The target is a Sel1 repeat family protein from Betaproteobacteria: MLTPLAEQGDGPAMWMLASMPMVRDRALSDQDFDRLHRQRAEEAARQGSAEAMFFLGCELDQEPTVAESSRYFQEAAALGHTYAKWCHGLNMLSGRGVDRNETQGLTLIREAAAEKFEGAIQFLSHAYAQGSYGFPKSTELAAEWWAKLKDKDVIPF

The starting binder is a nanobody, numbered sequentially along its chain: EVQLAESGGGLVEPGGSLRLSCAASGRSIIYMDMGWGRQAPGKQRELVATILFDGITNYVDSVKGRFTISRDNAKNTVYLQMNSLKPEDTAVYYCNARFWDRGGEQRNSWGQGTQVTVSS

Folding the sequences together gives this model.
Amino acid sequence: MLTPLAEQGDGPAMWMLASMPMVRDRALSDQDFDRLHRQRAEEAARQGSAEAMFFLGCELDQEPTVAESSRYFQEAAALGHTYAKWCHGLNMLSGRGVDRNETQGLTLIREAAAEKFEGAIQFLSHAYAQGSYGFPKSTELAAEWWAKLKDKDVIPF
Amino acid sequence: EVQLAESGGGLVEPGGSLRLSCAASGRSIIYMDMGWGRQAPGKQRELVATILFDGITNYVDSVKGRFTISRDNAKNTVYLQMNSLKPEDTAVYYCNARFWDRGGEQRNSWGQGTQVTVSS
């Protein structure tokens, strides 16, 4: 199923095949493998794969490519990619690779939390606990958000 | 993939100070919650300090006012300034990173640890 769709240029299928270990060419050097994998990710992203966009955002998330990274997160978030909403939201809060916009950044983080992304849920819990970002300080709301986390084997907040 | 390398441990007298460093590689720490845990002989590892991506910090009561966690995103490094050290602070100190991998799964990465010994 995936191979025919990928050969027809379906971005999501192209990305799934490029990411599967059993379909990767393991004869390449590490550098050549990384180069080919990135080229395939770039093509999958051009063909509409939000997962490939997110992958590229992560790969470019360092100087001097932070702005390009942020644009990939923005594009993936626009397609509904939850983790990219988290990353783009954080970038907008700080102005990393994109103009700072706290209101829009918080909107994306709330969307990611509504979609059960645990990083965003934790963010909201701490924002209520501390009264950060214009949130009212509320130990009750902080605890309600904290209770939604699956993995609580983390530092007490 | 995130790798964490701690340094700065050593032997110190009670009341002394140490500064631990944690150099991260593989990914930027800017989206991560960072922290320090410690494990004393015969005890379970406990987290003692955290710093969120935006600088919000939390400490356990036993170290409040004595320890300060900080981060330098440009150097991809987290620090723990430990002042007024006590013998009960003796432990192996581990750097912690909490992040979400590319598949969206939450991960906790721990370093190899650095020994802090406060002589009585």

Every structure and outcome here is computed, and none has been measured in a laboratory.

The first trial makes the substitution D54Y in the binder's CDR2, and the predicted effect on binding is a loss. Asp54 donates its short acidic side chain to a hydrogen bond with the target's Tyr133. With tyrosine in its place, the nanobody cannot be reliably positioned on the target. The ring may be too bulky for the site, although there are no dependable new contacts to confirm this. The starting design remains the current lead.

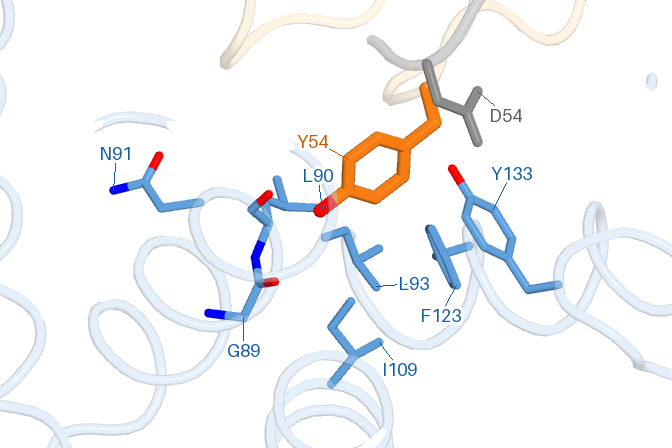
D54Y, laid onto the earlier design's pose near the target's Leu90, Phe123 and Tyr133, with the old side chain gray, the new one orange and target residues blue. Only one of the repeated predictions is pictured each time, with dashes for its possible hydrogen bonds; the discussion ignores those that don't recur across predictions.

L52Y, also in CDR2, is predicted to improve on the current lead. Leu52 rests against His126 on a target helix, and tyrosine keeps that contact. The binder's Asp54 now packs against the same histidine and hydrogen-bonds to it, while its Tyr31 loses some packing on the target's Asn91. A flat aromatic ring plausibly suits the histidine better than a branched aliphatic chain does. L52Y is carried forward.

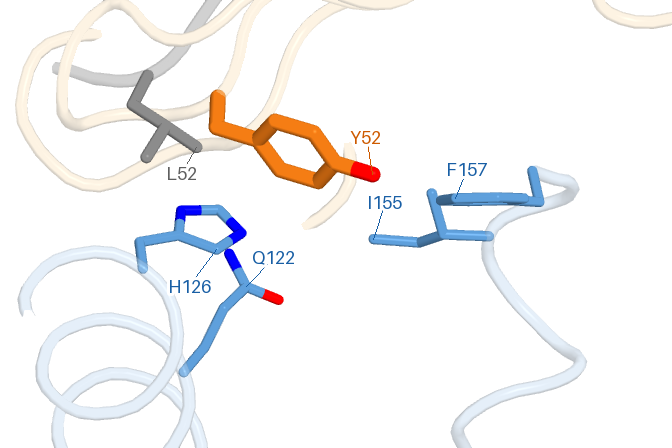
L52Y beside the target's Gln122, His126, Ile155 and Phe157.

For M32Y, in CDR1, the computed verdict is reduced binding. Met32 has no persistent contact with the target, and tyrosine only grazes the target's Tyr83. Elsewhere, the binder's Arg27 loses a hydrogen bond to that tyrosine, and its Phe53 and Arg102 lose packing on the target's Gln122 and Phe54, respectively. New contacts with the target's Cys58 and Ile155 apparently do not compensate. In this setting the ring seems to disturb its surroundings, and it is not kept.

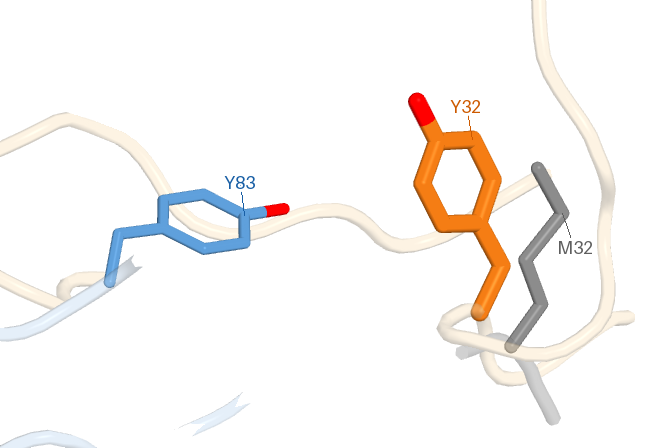
M32Y beside the target's Tyr83.

Applied to the current lead, N58D in CDR2 is predicted to be neutral for binding. Asn58 just brushes Phe157, the target's C-terminal residue, and aspartate makes no lasting contact, while the binder's Tyr31 regains its packing on the target's Asn91. So light a touch probably contributes little at this stage. Asparagine stays.

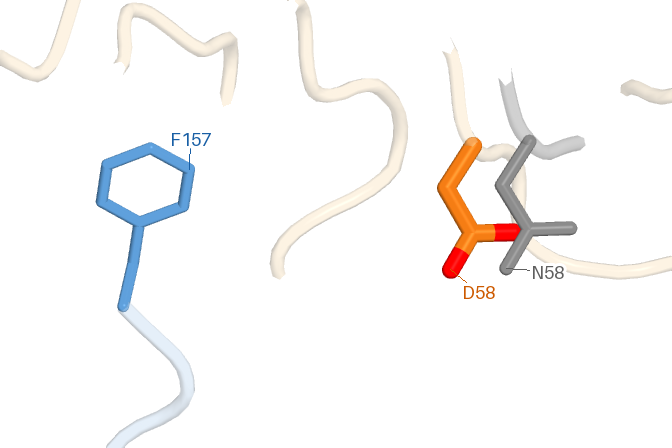
N58D near the target's Phe157.

Modelling N108S, in CDR3, suggests essentially unchanged binding. Asn108 makes a glancing contact with the target's Val154, which the shorter serine does not maintain. The position appears peripheral, and the current lead stands.

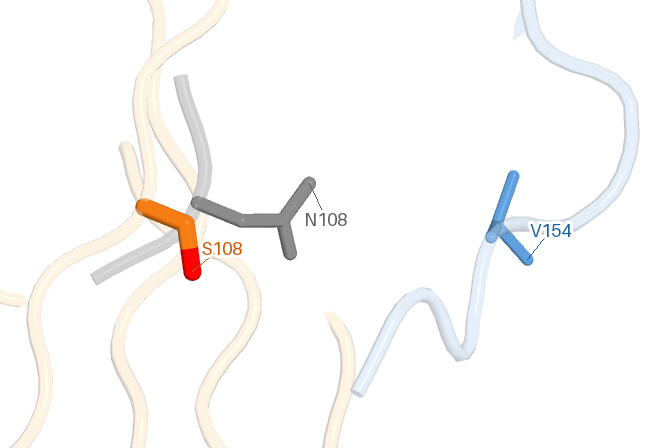
N108S near the target's Val154.

The prediction for the CDR2 pair D54R/I56L is a large loss of binding. In the current lead, Asp54 hydrogen-bonds to the target's His126, and Ile56 packs against that histidine and the target's Gln130. The variant finds no dependable binding position. Reversing a charge and lengthening a side chain is more drastic than exchanging isoleucine for its isomer, but this trial alone cannot divide the blame. Both substitutions are dropped.

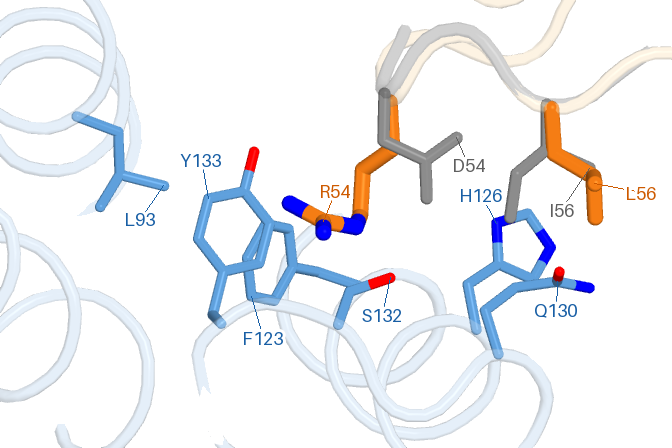
D54R/I56L, laid onto the earlier design's pose near the target's Phe123, His126, Gln130 and Tyr133.

D54W is computed to be a large step back from the current lead. Tryptophan packs against the target's Phe123, His126 and Tyr133 and forms a backbone hydrogen bond with the last of these. However, the aspartate's hydrogen bond to His126 is gone, and the binder's Phe53, Ile56 and Arg102 each lose a packing contact. As with tyrosine here, the likely trouble is bulk: a ring can find partners of its own while unseating its neighbors. Asp54 is retained.

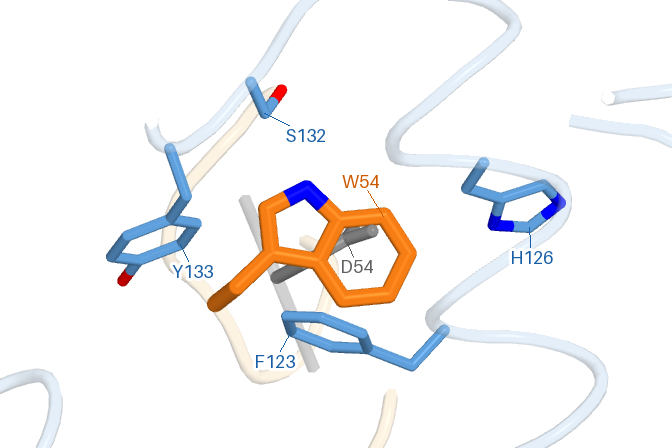
D54W among the target's Phe123, His126, Ser132 and Tyr133.

For Y52Q/R102Y, the predicted verdict is greatly reduced binding. The pair removes the CDR2 ring that lies on the target's His126. It also removes a CDR3 arginine that forms a salt bridge with the target's Glu59 and packs on the target's Phe54 and Phe55. No trustworthy arrangement of the complex emerges. Losing either the ring or the charge could be costly, and their effects cannot be separated. Neither substitution is kept.

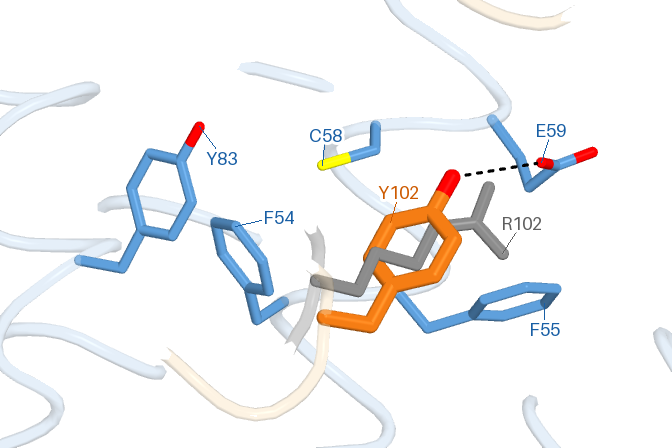
R102Y near the target's Phe54, Phe55, Glu59 and Tyr83.

Applied on its own, D54R strongly disfavors binding in the prediction. The aspartate's contacts with the target's His126 are given up, and again the nanobody has no reliable placement. Arginine is thus enough to account for the loss with D54R/I56L, leaving the effect of leucine unknown. Tyrosine, tryptophan and arginine are all larger than aspartate and all lack its negative charge, so size, charge or both may matter. The current lead is unchanged.

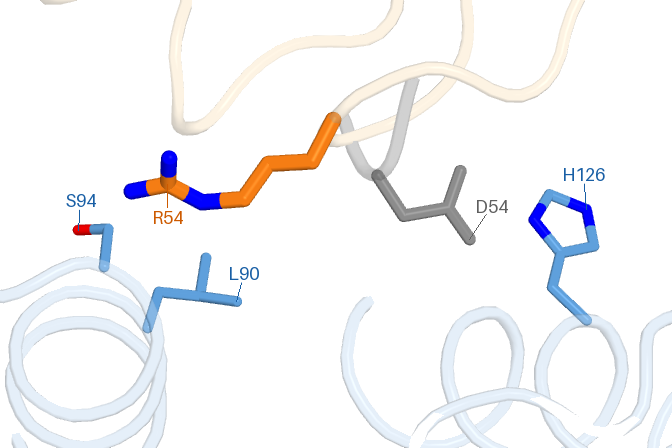
D54R, laid onto the earlier design's pose near the target's Leu90, Ser94 and His126.

Modelling I30K/D101E suggests much poorer binding. In CDR1, lysine packs against the target's Arg96 as isoleucine does, and in CDR3, glutamate skims the target's Tyr83 as aspartate does. The binder's Phe53 loses its contact with the target's Gln122. These small differences do not explain so large a drop. Repulsion between the new lysine and Arg96 is possible, but neither substitution is tested alone, and both are discarded.

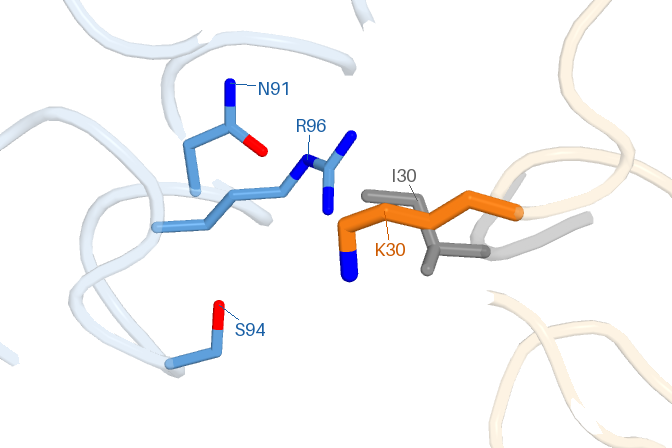
I30K near the target's Asn91, Ser94 and Arg96.

The binding prediction for W100H, in CDR3, is no appreciable change. Trp100 packs against the target's Tyr83, Phe117, Glu118 and Gly119, and makes a backbone hydrogen bond with Tyr83. Histidine preserves all of this except the glycine contact, and the binder's Tyr31 regains packing on the target's Asn91. A smaller aromatic ring seems sufficient for this partly aromatic patch. With nothing gained overall, tryptophan stays.

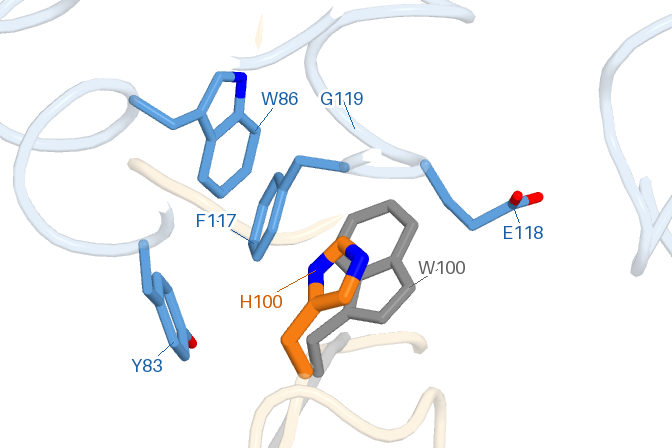
W100H among the target's Tyr83, Trp86, Phe117, Glu118 and Gly119.

W100R is predicted to fall far below the current lead. Arginine keeps the same contacts as histidine and adds a salt bridge to the target's Glu118. The binder's Ser28 and Tyr31 also pick up packing, but its Arg98 loses a hydrogen bond to the target's Gln122. Comparing the three residues suggests that this site prefers a ring to a flexible, charged chain. An exposed salt bridge often gains little, since both partners must give up water to form it. The substitution is rejected.

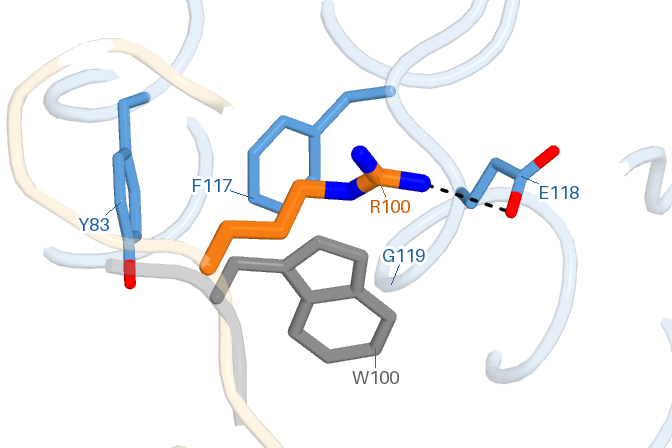
W100R among the target's Tyr83, Phe117, Glu118 and Gly119.

The computed verdict on Y31I/Q106R is weaker binding. Tyr31, in CDR1, hydrogen-bonds to the target's Asp61 and Asn91 and packs against its Asp61, Cys87 and Leu90. Isoleucine, shorter and without a hydroxyl, holds none of these contacts. In CDR3, Gln106 lightly touches the target's Asp151 and Val154, whereas arginine packs on Asp151. The binder's Arg98 again loses its hydrogen bond to the target's Gln122. Removing the tyrosine is the likelier cause, though the pairing leaves that unproven. The current lead keeps both original residues.

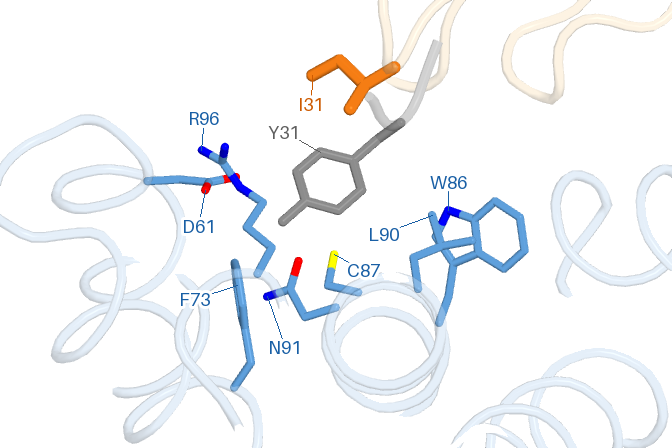
Y31I near the target's Asp61, Phe73, Cys87, Leu90 and Asn91.

Applied to the current lead, D33I in CDR1 is predicted to favor binding. Asp33 hydrogen-bonds to the target's Gln122 and packs on its Ile155, while isoleucine only grazes Gln122. The binder's Tyr31 recovers packing on the target's Asn91, and its Asp54 gains packing and a hydrogen bond at the target's Ser132. Some packing by the binder's Phe53 and Asp54 is lost. The contacts offer no clear explanation, but burying a carboxylate beside the hydrophobic Ile155 may cost more than its hydrogen bond returns. D33I joins L52Y in the current lead.

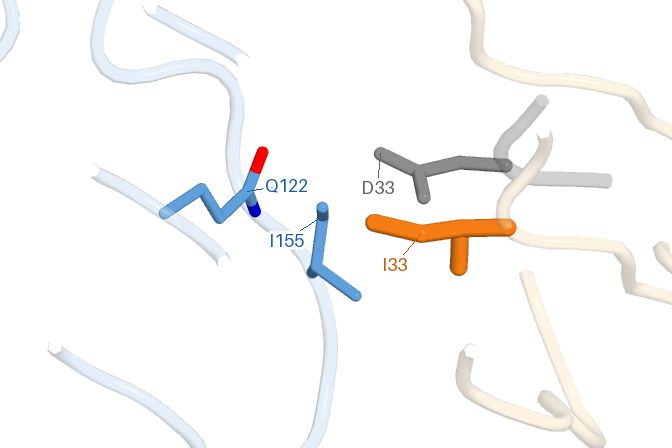
D33I near the target's Gln122 and Ile155.

Modelling M32Y/F53P suggests better binding. Tyr32 again only brushes the target's Tyr83, where methionine has no stable contact. In CDR2, Phe53 lies on the target's Trp86 and Phe123, whereas proline lies on Trp86 and Leu90. The whole nanobody shifts: its Tyr31 gains packing on the target's Phe73 and a backbone hydrogen bond with Trp86, and its Ile33 reaches the target's Gly119. Hydrogen bonds from the binder's Arg27 and Asp54 to the target's Tyr83, His126 and Ser132 are lost.

A compact, rigid proline may let the loop settle differently on this hydrophobic helical surface. M32Y alone was unfavorable in an earlier lead, but proline is never tested alone and Ile33 is now present, so the gain belongs to the pair in this context. Both substitutions are carried forward.

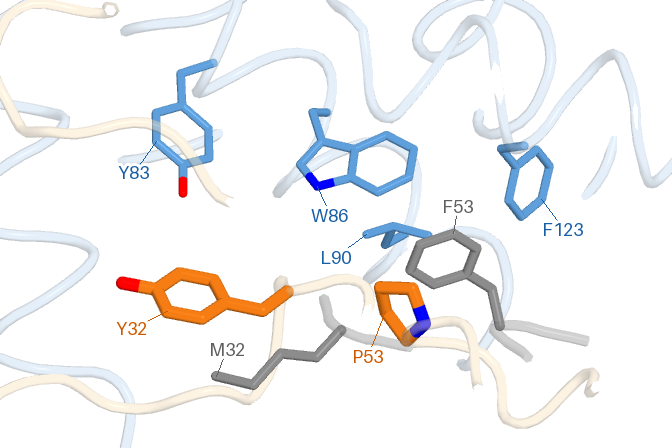
M32Y/F53P near the target's Tyr83, Trp86, Leu90 and Phe123.

The binding prediction for I56T, in CDR2, is a gain. Ile56 by now makes only faint contact with the target's His126, Ser132 and Tyr133. Threonine keeps the branched shape but brings a hydroxyl that hydrogen-bonds to His126, plausibly replacing the bond that the binder's Asp54 has given up. In CDR3, Arg102 gains a salt bridge to the target's Glu51, and Gly104 forms a backbone-to-backbone hydrogen bond with the target's Glu118. The binder's Ile33 and Asn108 lose contacts with the target's Gly119 and Asp151, respectively. I56T is kept.

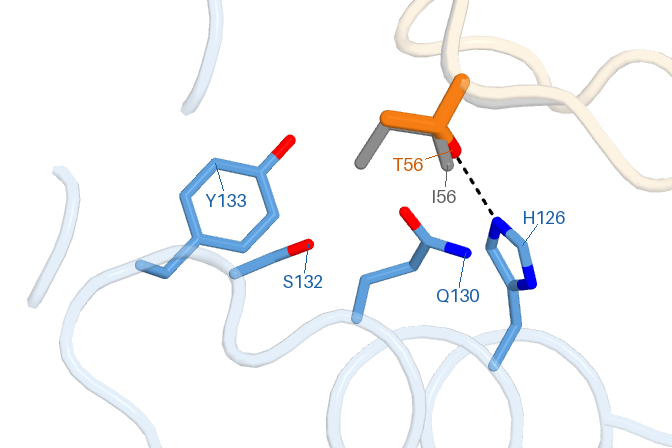
I56T near the target's His126, Gln130, Ser132 and Tyr133.

The best design overall carries M32Y/D33I/L52Y/F53P/I56T. It is predicted to bind far better than the starting nanobody, with a confidently modelled interface.

Its sequence is: EVQLAESGGGLVEPGGSLRLSCAASGRSIIYYIMGWGRQAPGKQRELVATIYPDGTTNYVDSVKGRFTISRDNAKNTVYLQMNSLKPEDTAVYYCNARFWDRGGEQRNSWGQGTQVTVSS

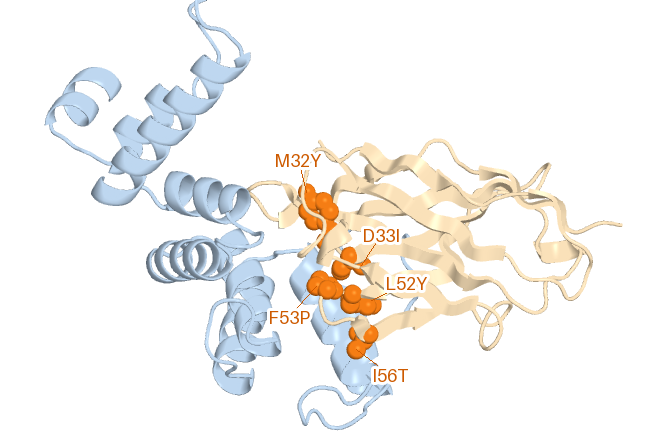
The whole final complex, with the target pale blue, the binder pale orange and the side chains that differ from the start shown as orange spheres.

Against this target, the predictions favor a binder that sets rings against the helices and surrounds them with compact side chains. In the best design, the binder's Tyr31 packs on the target's Phe73, Cys87 and Leu90 and hydrogen-bonds to Asn91. The binder's Tyr52 covers the target's Gln122, Phe123 and His126, with a hydrogen bond to Gln122. Binder position 100 suits an aromatic residue against the target's Tyr83 and Phe117, either tryptophan or, in an earlier lead, histidine.

Around these rings, the predictions favor nonpolar isoleucine over aspartate at binder position 33, aspartate at 54 beside the target's Tyr133, and threonine at 56 to bond with the target's His126. Proline at binder position 53, on the target's Trp86 and Leu90, is supported only together with tyrosine at 32. The binder's Arg102 and Glu105 form salt bridges with the target's Glu51 and Lys150, and its Leu47, Asn58, Val60, Arg98 and Gln106 hold the target's C-terminal tail, though most of these roles are untested.

The predictions argue against large aromatic or basic residues at binder position 54, arginine at 100, and tyrosine at 32 as a lone substitution. They also advise caution, on the evidence of paired substitutions only, about placing lysine at binder position 30 or removing Tyr31 or Arg102.